# Reshaping a minibinder against translation initiation factor 1

The surface that this binder covers is a patch of β-sheet with its adjoining loops and the edge of a helix. It combines glycines and nonpolar side chains with a serine, a glutamine and several positively charged residues. It belongs to translation initiation factor 1 (eIF-1/SUI1) from Bacteroidota.

Target sequence: MSDKKSKKFNSFEGIVFSTDPDYVYEEHRDNVETLPNNQQNLKVQLDKKQRGGKAVTLITNYVGTEDDLAYLGKMLKTKCGVGGSVKDGEILIQGDFRKKVIELLQKEGYKVKQVGG

Starting binder, 74 residues: SVEDMIDFIDDLALHGSDDVNEVKLAIRTAKALLSAAKNAGDKKMTKMLRNTLSYLRDALRDAKRAAGLGDDDD

Modelled complex:
């Protein structure tokens, strides 16, 4: 629902009064601003411990909005030609694409560390 | 949309679900998309969907185990 924005309280409505813009925007600390790419230190690792031992490439340690993470995840899965998902601040890519993912992320300006194995 | 269907099957392939019927729906969706990709000659999508089906089959096994201990699935 894309009503005029305040996600909070159109919803309890029997009463129609506009909530004043007396809400101080900073008081909502819900907004995580996305760090510039060169200020992020992403971690890339392989996970083979689940799904019958099938490989999953994990990208973690991202700081930013879910929408920005979803965009990054879509770019990675498209470039790798495989399925992928974005959930809980992480990107998952089907298969072992650690090297390609690191290359793609570095091309976008991220600092990237391969972790684990 | 096709993108929404791909997102749905990818989410279940990678995260699973305790709802057996939801995973079965994801498998049916993936099979329909695979058939369409084969008919269109889209080899990249065909390869991707085959891989996604492999993950979904593991997710189905896990969902069945969570839903019923009467199966002999591990």
């Amino acid at each position: 629902m894309s009503d005029k924005k305040s996600k909070k309280f159109n919803s309890f409505e029997g009463i129609v009064f506009s909530t004043d813009p007396d809400y101080v925007y900073e008081e909502h600390r819900d907004n995580v601003e996305t760090l510039p790419n060169n200020q992020q230190n992403l971690k890339v690792q392989l996970d083979k411990k689940q799904r019958g031992g099938k490989a999953v490439t994990l990208i973690t340690n991202y700081v930013g909005t879910e929408d920005d993470l979803a965009y990054l995840g879509k770019m990675l899965k498209t470039k790798c030609g495989v399925g992928g998902s974005v959930k809980d601040g992480e990107i998952l890519i089907q298969g072992d694409f650690r090297k390609k993912v690191i290359e793609l992320l570095q091309k976008e300006g991220y600092k990237v560390k391969q972790v684990g194995g | 949309s096709v993108e929404d269907m791909i997102d749905f099957i990818d989410d279940l392939a990678l995260h699973g679900s305790d709802d057996v019927n939801e995973v079965k729906l994801a498998i049916r969706t993936a099979k329909a998309l695979l058939s369409a990709a084969k008919n269109a000659g889209d080899k990249k999508m065909t390869k991707m969907l085959r891989n996604t089906l492999s993950y979904l089959r593991d997710a189905l096994r896990d969902a069945k185990r969570a839903a019923g201990l009467g199966d002999d699935d591990d």

In the starting design, the binder's first helix lay against target residues including K77, G84, S85 and L92, while its third helix met K54, V82 and Q94. All structures here were computed, and the effect of each replacement was judged from the predicted complex rather than measured.

## 1. M48L/A59W

Predicted affinity fell with M48L/A59W. In the binder's third helix, leucine rested against target V82 as methionine had. Tryptophan reached target Q50 and R51, where alanine had only grazed R51, and binder Y55 also gained contact with that arginine. The added contacts do not explain the decline, and neither replacement can be blamed alone.

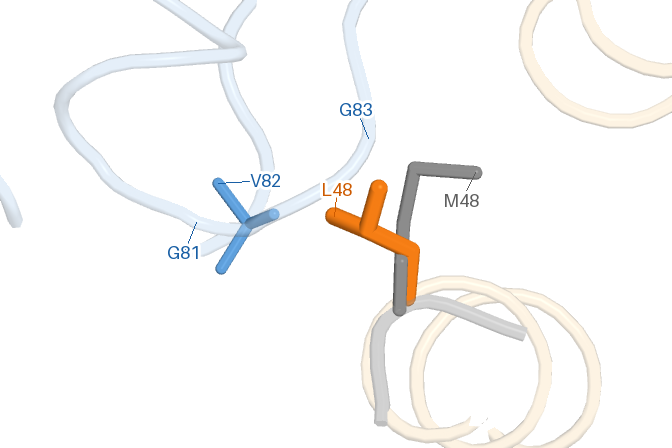
M48L near target G81, V82 and G83, with the old binder laid onto the new pose, the old side chain gray, the new one orange and target residues blue. The close-ups each come from a single predicted structure, whose polar contacts are dashed; the description keeps to bonds found in a majority of the models.

## 2. D7E/D10S

The D7E/D10S mutant was predicted to bind more weakly. These first-helix aspartates had formed salt bridges with target K77, and D10 had also hydrogen-bonded to the backbone of target G84. Glutamate kept the charge but found no stable partner, while serine only brushed target G83, G84 and S85. Losing the pairing with K77 is a likely cause.

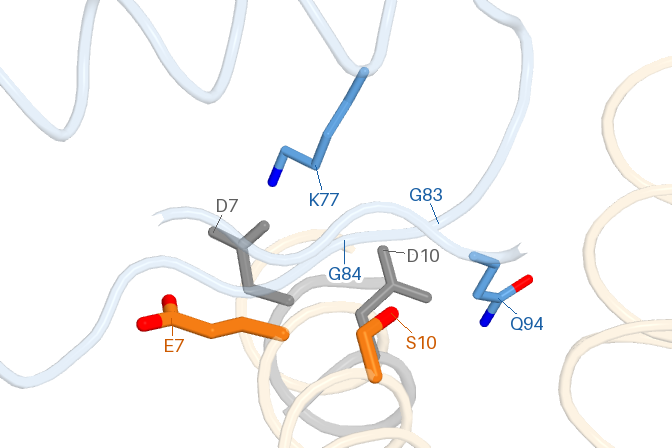
D7E/D10S with target K77, G83, G84 and Q94.

## 3. T52I

T52I was computed to be strongly unfavorable. The third-helix threonine had hydrogen-bonded to target Q94. Isoleucine, also branched but without a hydroxyl, leaned on target G83 instead, and binder N51 lost its own bond to Q94. Binder Y55 gained contact with target R51, but this apparently could not replace the polar interactions.

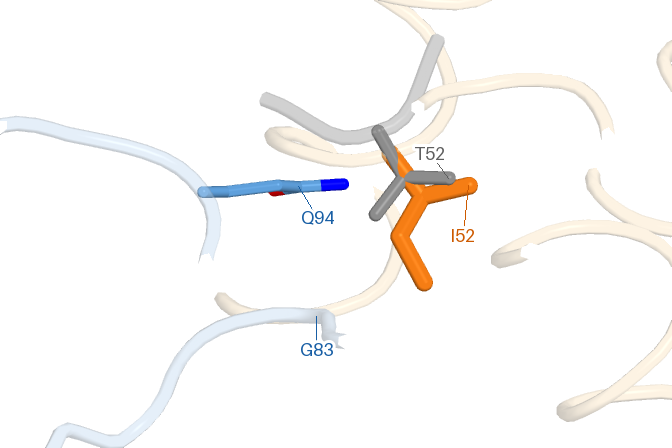
T52I beside target G83 and Q94.

## 4. S54D

S54D left predicted affinity essentially unchanged. Serine in the third helix had hydrogen-bonded to target K54, whereas aspartate hardly reached the lysine despite its complementary charge. That bond therefore seemed dispensable. The starting sequence remained the best design so far.

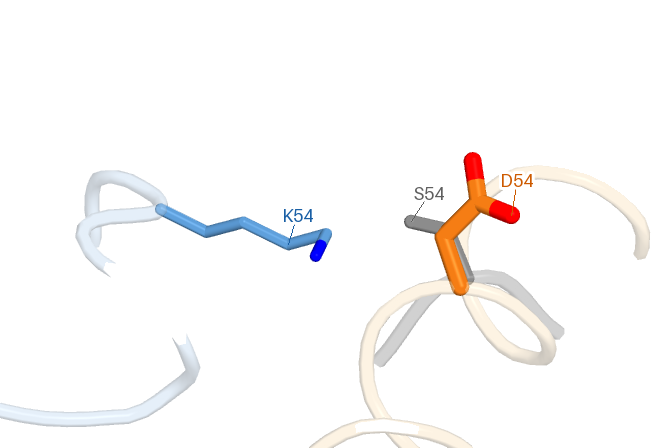
S54D next to target K54.

## 5. T52L/A59E

With T52L/A59E, predicted affinity fell sharply. Leucine removed the hydroxyl suited to bonding with target Q94, and glutamate replaced an alanine on the fringe of target R51. The mutant could not be placed reliably, so its contacts are unknown. The result fits a need for threonine at binder position 52, although A59E may have contributed.

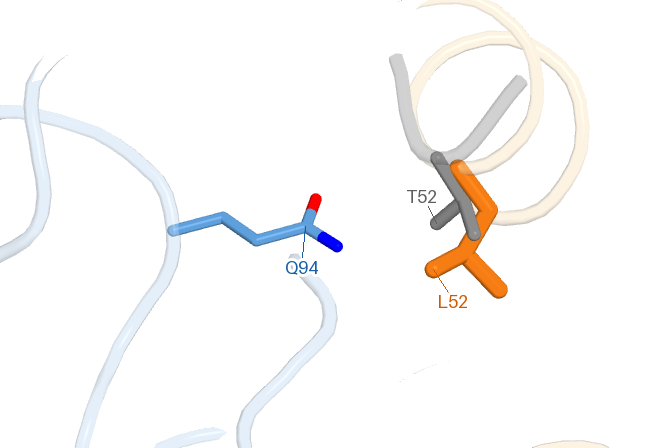
T52L with target Q94.

## 6. D11T

The D11T mutant was expected to bind about as well as the best design so far, and was not kept. Threonine preserved this first-helix position's hydrogen bond to target S85, suggesting that a polar group suffices here without a negative charge.

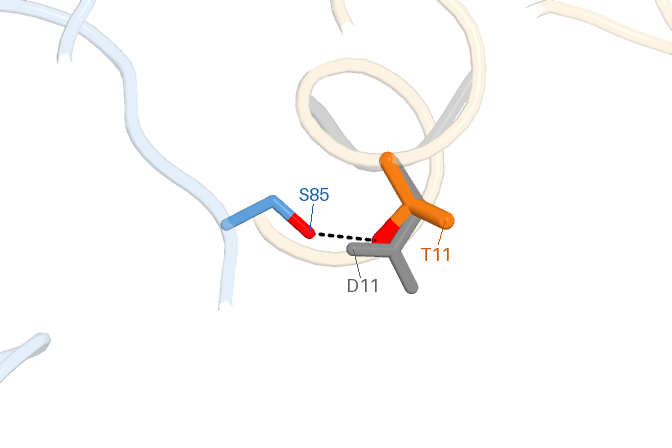
D11T beside target S85.

## 7. S54D/Y55Q

S54D/Y55Q was expected to be a much weaker binder. Binder Y55 had lain against target K54 and Q94 and hydrogen-bonded to the backbone of target A55 and G95. No trustworthy arrangement emerged for the mutant. Because S54D alone had been neutral, suspicion falls on exchanging the broad aromatic ring for a flexible, polar glutamine.

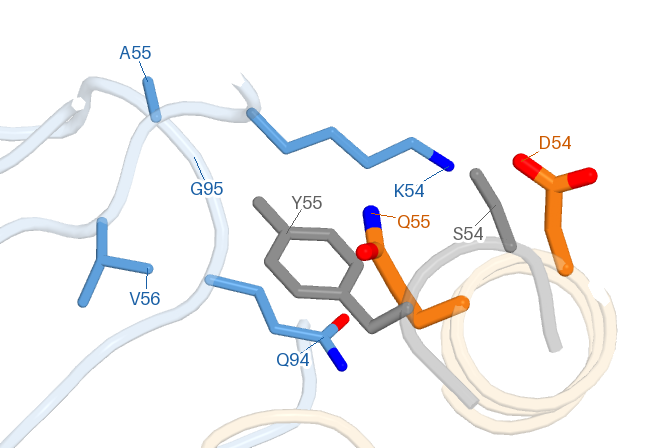
S54D/Y55Q with target K54, A55, V56, Q94 and G95.

## 8. D10Y

D10Y caused a large fall in predicted affinity. Tyrosine stayed in contact with target G83 but gave up the salt bridge to K77 and the hydrogen bond to the G84 backbone. Together with D7E/D10S, this suggests that the site prefers a compact carboxylate able to serve both lysine and backbone.

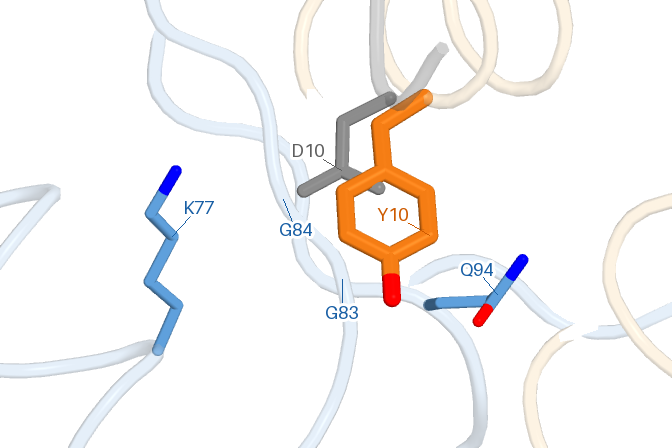
D10Y among target K77, G83, G84 and Q94.

## 9. Y55F

Predicted affinity rose with Y55F. Removing the hydroxyl ended the hydrogen bonds to the backbone of target A55 and G95, yet the ring kept its contacts with target K54 and Q94 and added R51 and V56. It may have settled more snugly against the valine and the carbon stems of the longer side chains. This mutant became the best design so far, and F55 was carried forward.

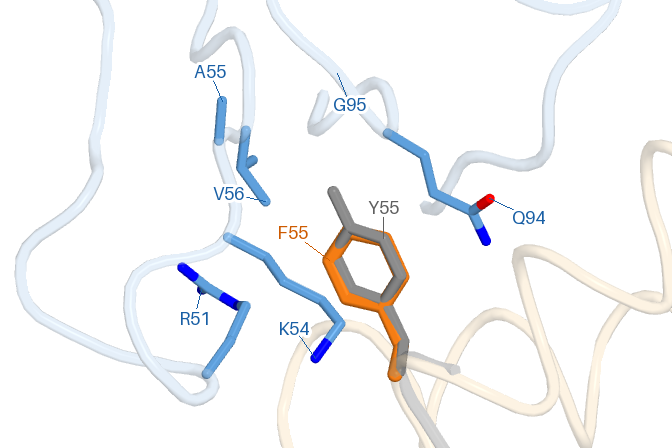
Y55F among target R51, K54, A55, V56, Q94 and G95.

## 10. R61P

R61P was computed to be unfavorable. Neither arginine nor proline made a lasting contact with the target, so the contacts offer no explanation. Proline lacks the backbone amide hydrogen that a helix uses, and it may have disturbed the third helix, which carries binder F55.

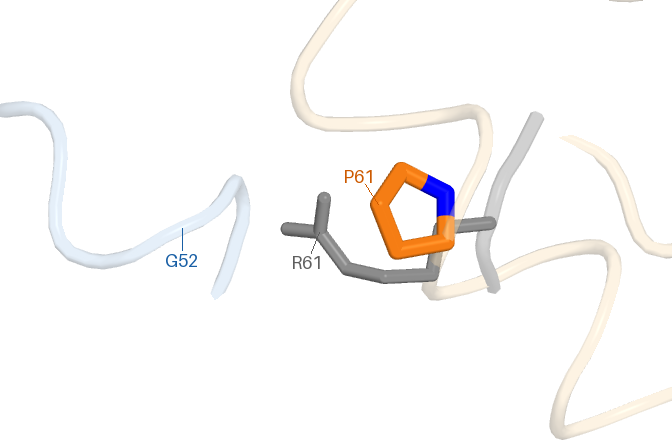
R61P with target G52.

## 11. L14Q

The L14Q mutant was predicted to bind far more weakly. The first-helix leucine had nestled among target V56, G84, S85, L92 and Q94, with its backbone hydrogen-bonded to target R51. With glutamine, the binder's placement became uncertain. A polar amide is probably a poor match for the nonpolar surface of V56 and L92.

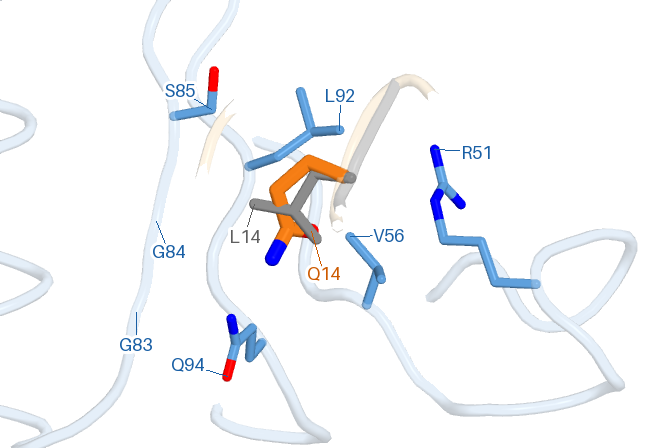
L14Q laid onto the earlier design's pose, with target residues including V56, G84, S85, L92 and Q94.

## 12. F55W

F55W lowered predicted affinity. Tryptophan retained the phenylalanine's partners and also touched target A55, but binder T52 lost its hydrogen bond to target Q94. The larger ring may have gained surface at the expense of that neighboring interaction.

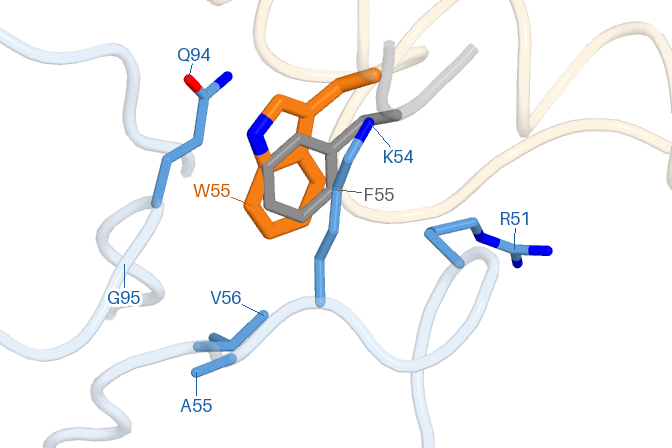
F55W with target R51, K54, A55, V56, Q94 and G95.

## 13. H15N

H15N was computed to be roughly neutral and was not adopted. In the first helix, asparagine kept histidine's hydrogen bond to target S85 and its contact with K87, but no longer reached L92. The ring's contact with that leucine appears to have added little.

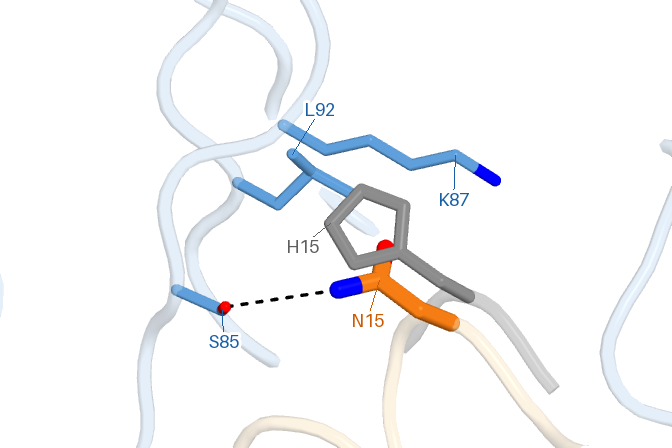
H15N near target S85, K87 and L92.

## 14. F55M

Predicted affinity dropped steeply with F55M. Methionine still met target R51 and Q94 but lost K54 and V56. Being hydrophobic was evidently not enough: a slender, flexible chain probably cannot span this site as a flat ring does.

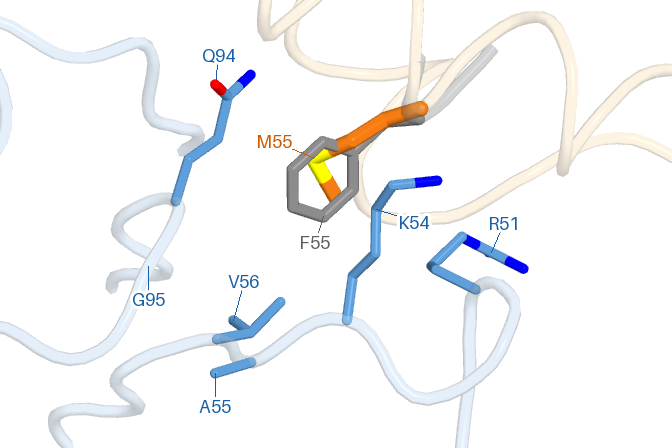
F55M with target R51, K54, A55, V56, Q94 and G95.

## 15. L14F/F55R

L14F/F55R was computed to be highly unfavorable. Both original side chains had rested on target V56 and Q94, and the mutant yielded no dependable complex. Phenylalanine may have crowded the leucine's site, and arginine may have been repelled by target R51 and K54, but their effects cannot be separated.

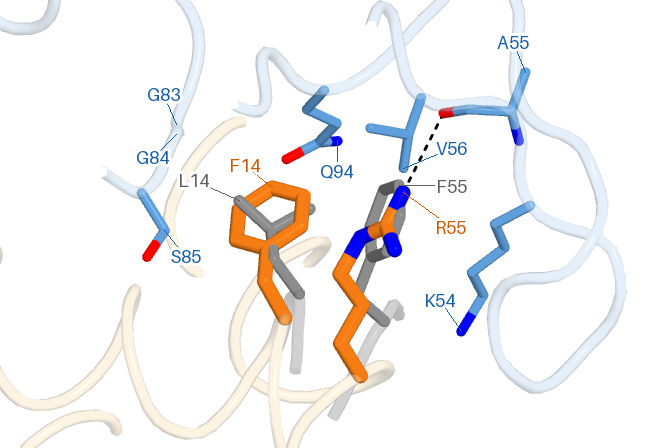
L14F/F55R with target residues including K54, V56, G84, S85 and Q94.

## 16. N51Q/F55T

A much weaker binder was expected from N51Q/F55T. Binder N51 had hydrogen-bonded to target Q94, whereas the longer glutamine merely skimmed G81, V82 and Q94. Threonine made its own bond to Q94 but lost the ring's packing against target R51, K54 and V56. The missing ring is a plausible cause, though N51Q may share responsibility.

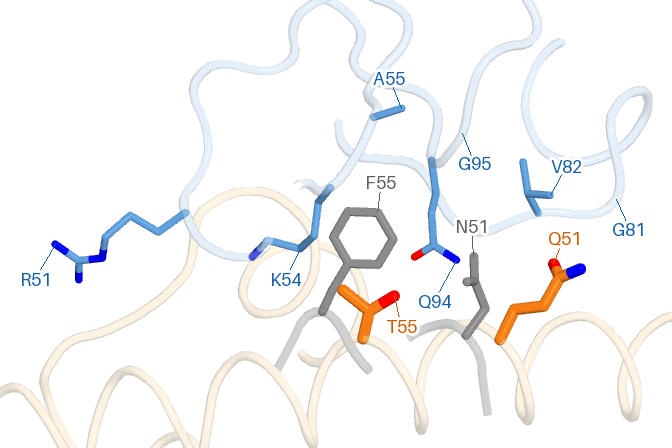
N51Q/F55T with target residues including R51, K54, G81, V82 and Q94.

## 17. S54D/D71P

The S54D/D71P mutant was predicted to bind more tightly, and both replacements were kept. Aspartate again traded serine's hydrogen bond to target K54 for a glancing contact, while binder position 71, in a loop, had no steady partner before or after. These contacts do not explain the gain. S54D had been neutral in the starting design, so the proline, the combination or the presence of F55 could have made the difference.

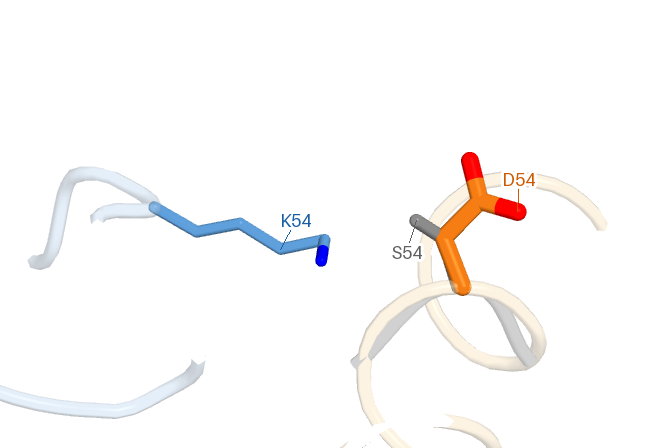
S54D beside target K54.

## The resulting design and what the target wants

The best design overall was Y55F/S54D/D71P. It had a confidently modelled interface and was predicted to bind far more tightly than the starting design.

Final sequence: SVEDMIDFIDDLALHGSDDVNEVKLAIRTAKALLSAAKNAGDKKMTKMLRNTLDFLRDALRDAKRAAGLGPDDD

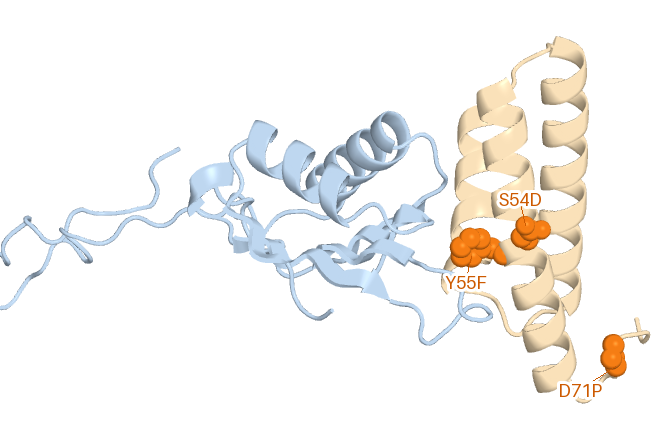
The whole final complex, with the target pale blue, the binder pale orange and the side chains that differ from the start as orange spheres.

The predictions favor a nonpolar center formed by binder L14 and F55, both resting on target V56 and Q94. Leucine was preferred at position 14. At position 55, phenylalanine outdid tyrosine and tryptophan, and every mutant without an aromatic ring there fared much worse.

Around that center, the predictions favor specific polar partners: aspartate at binder position 10 for target K77 and the G84 backbone, and threonine at position 52 for target Q94. Binder N51 also bonded to Q94, while binder E3, D7 and D58 paired with target K74, K77 and K54, respectively, although none of these binder residues was tested alone. Binder positions 11, 15 and 54 tolerated other small polar side chains.

For predicted affinity, the changes to avoid are a polar side chain at binder position 14, a nonpolar one at 52, loss of the carboxylate at 10 or the ring at 55, and proline within the third helix.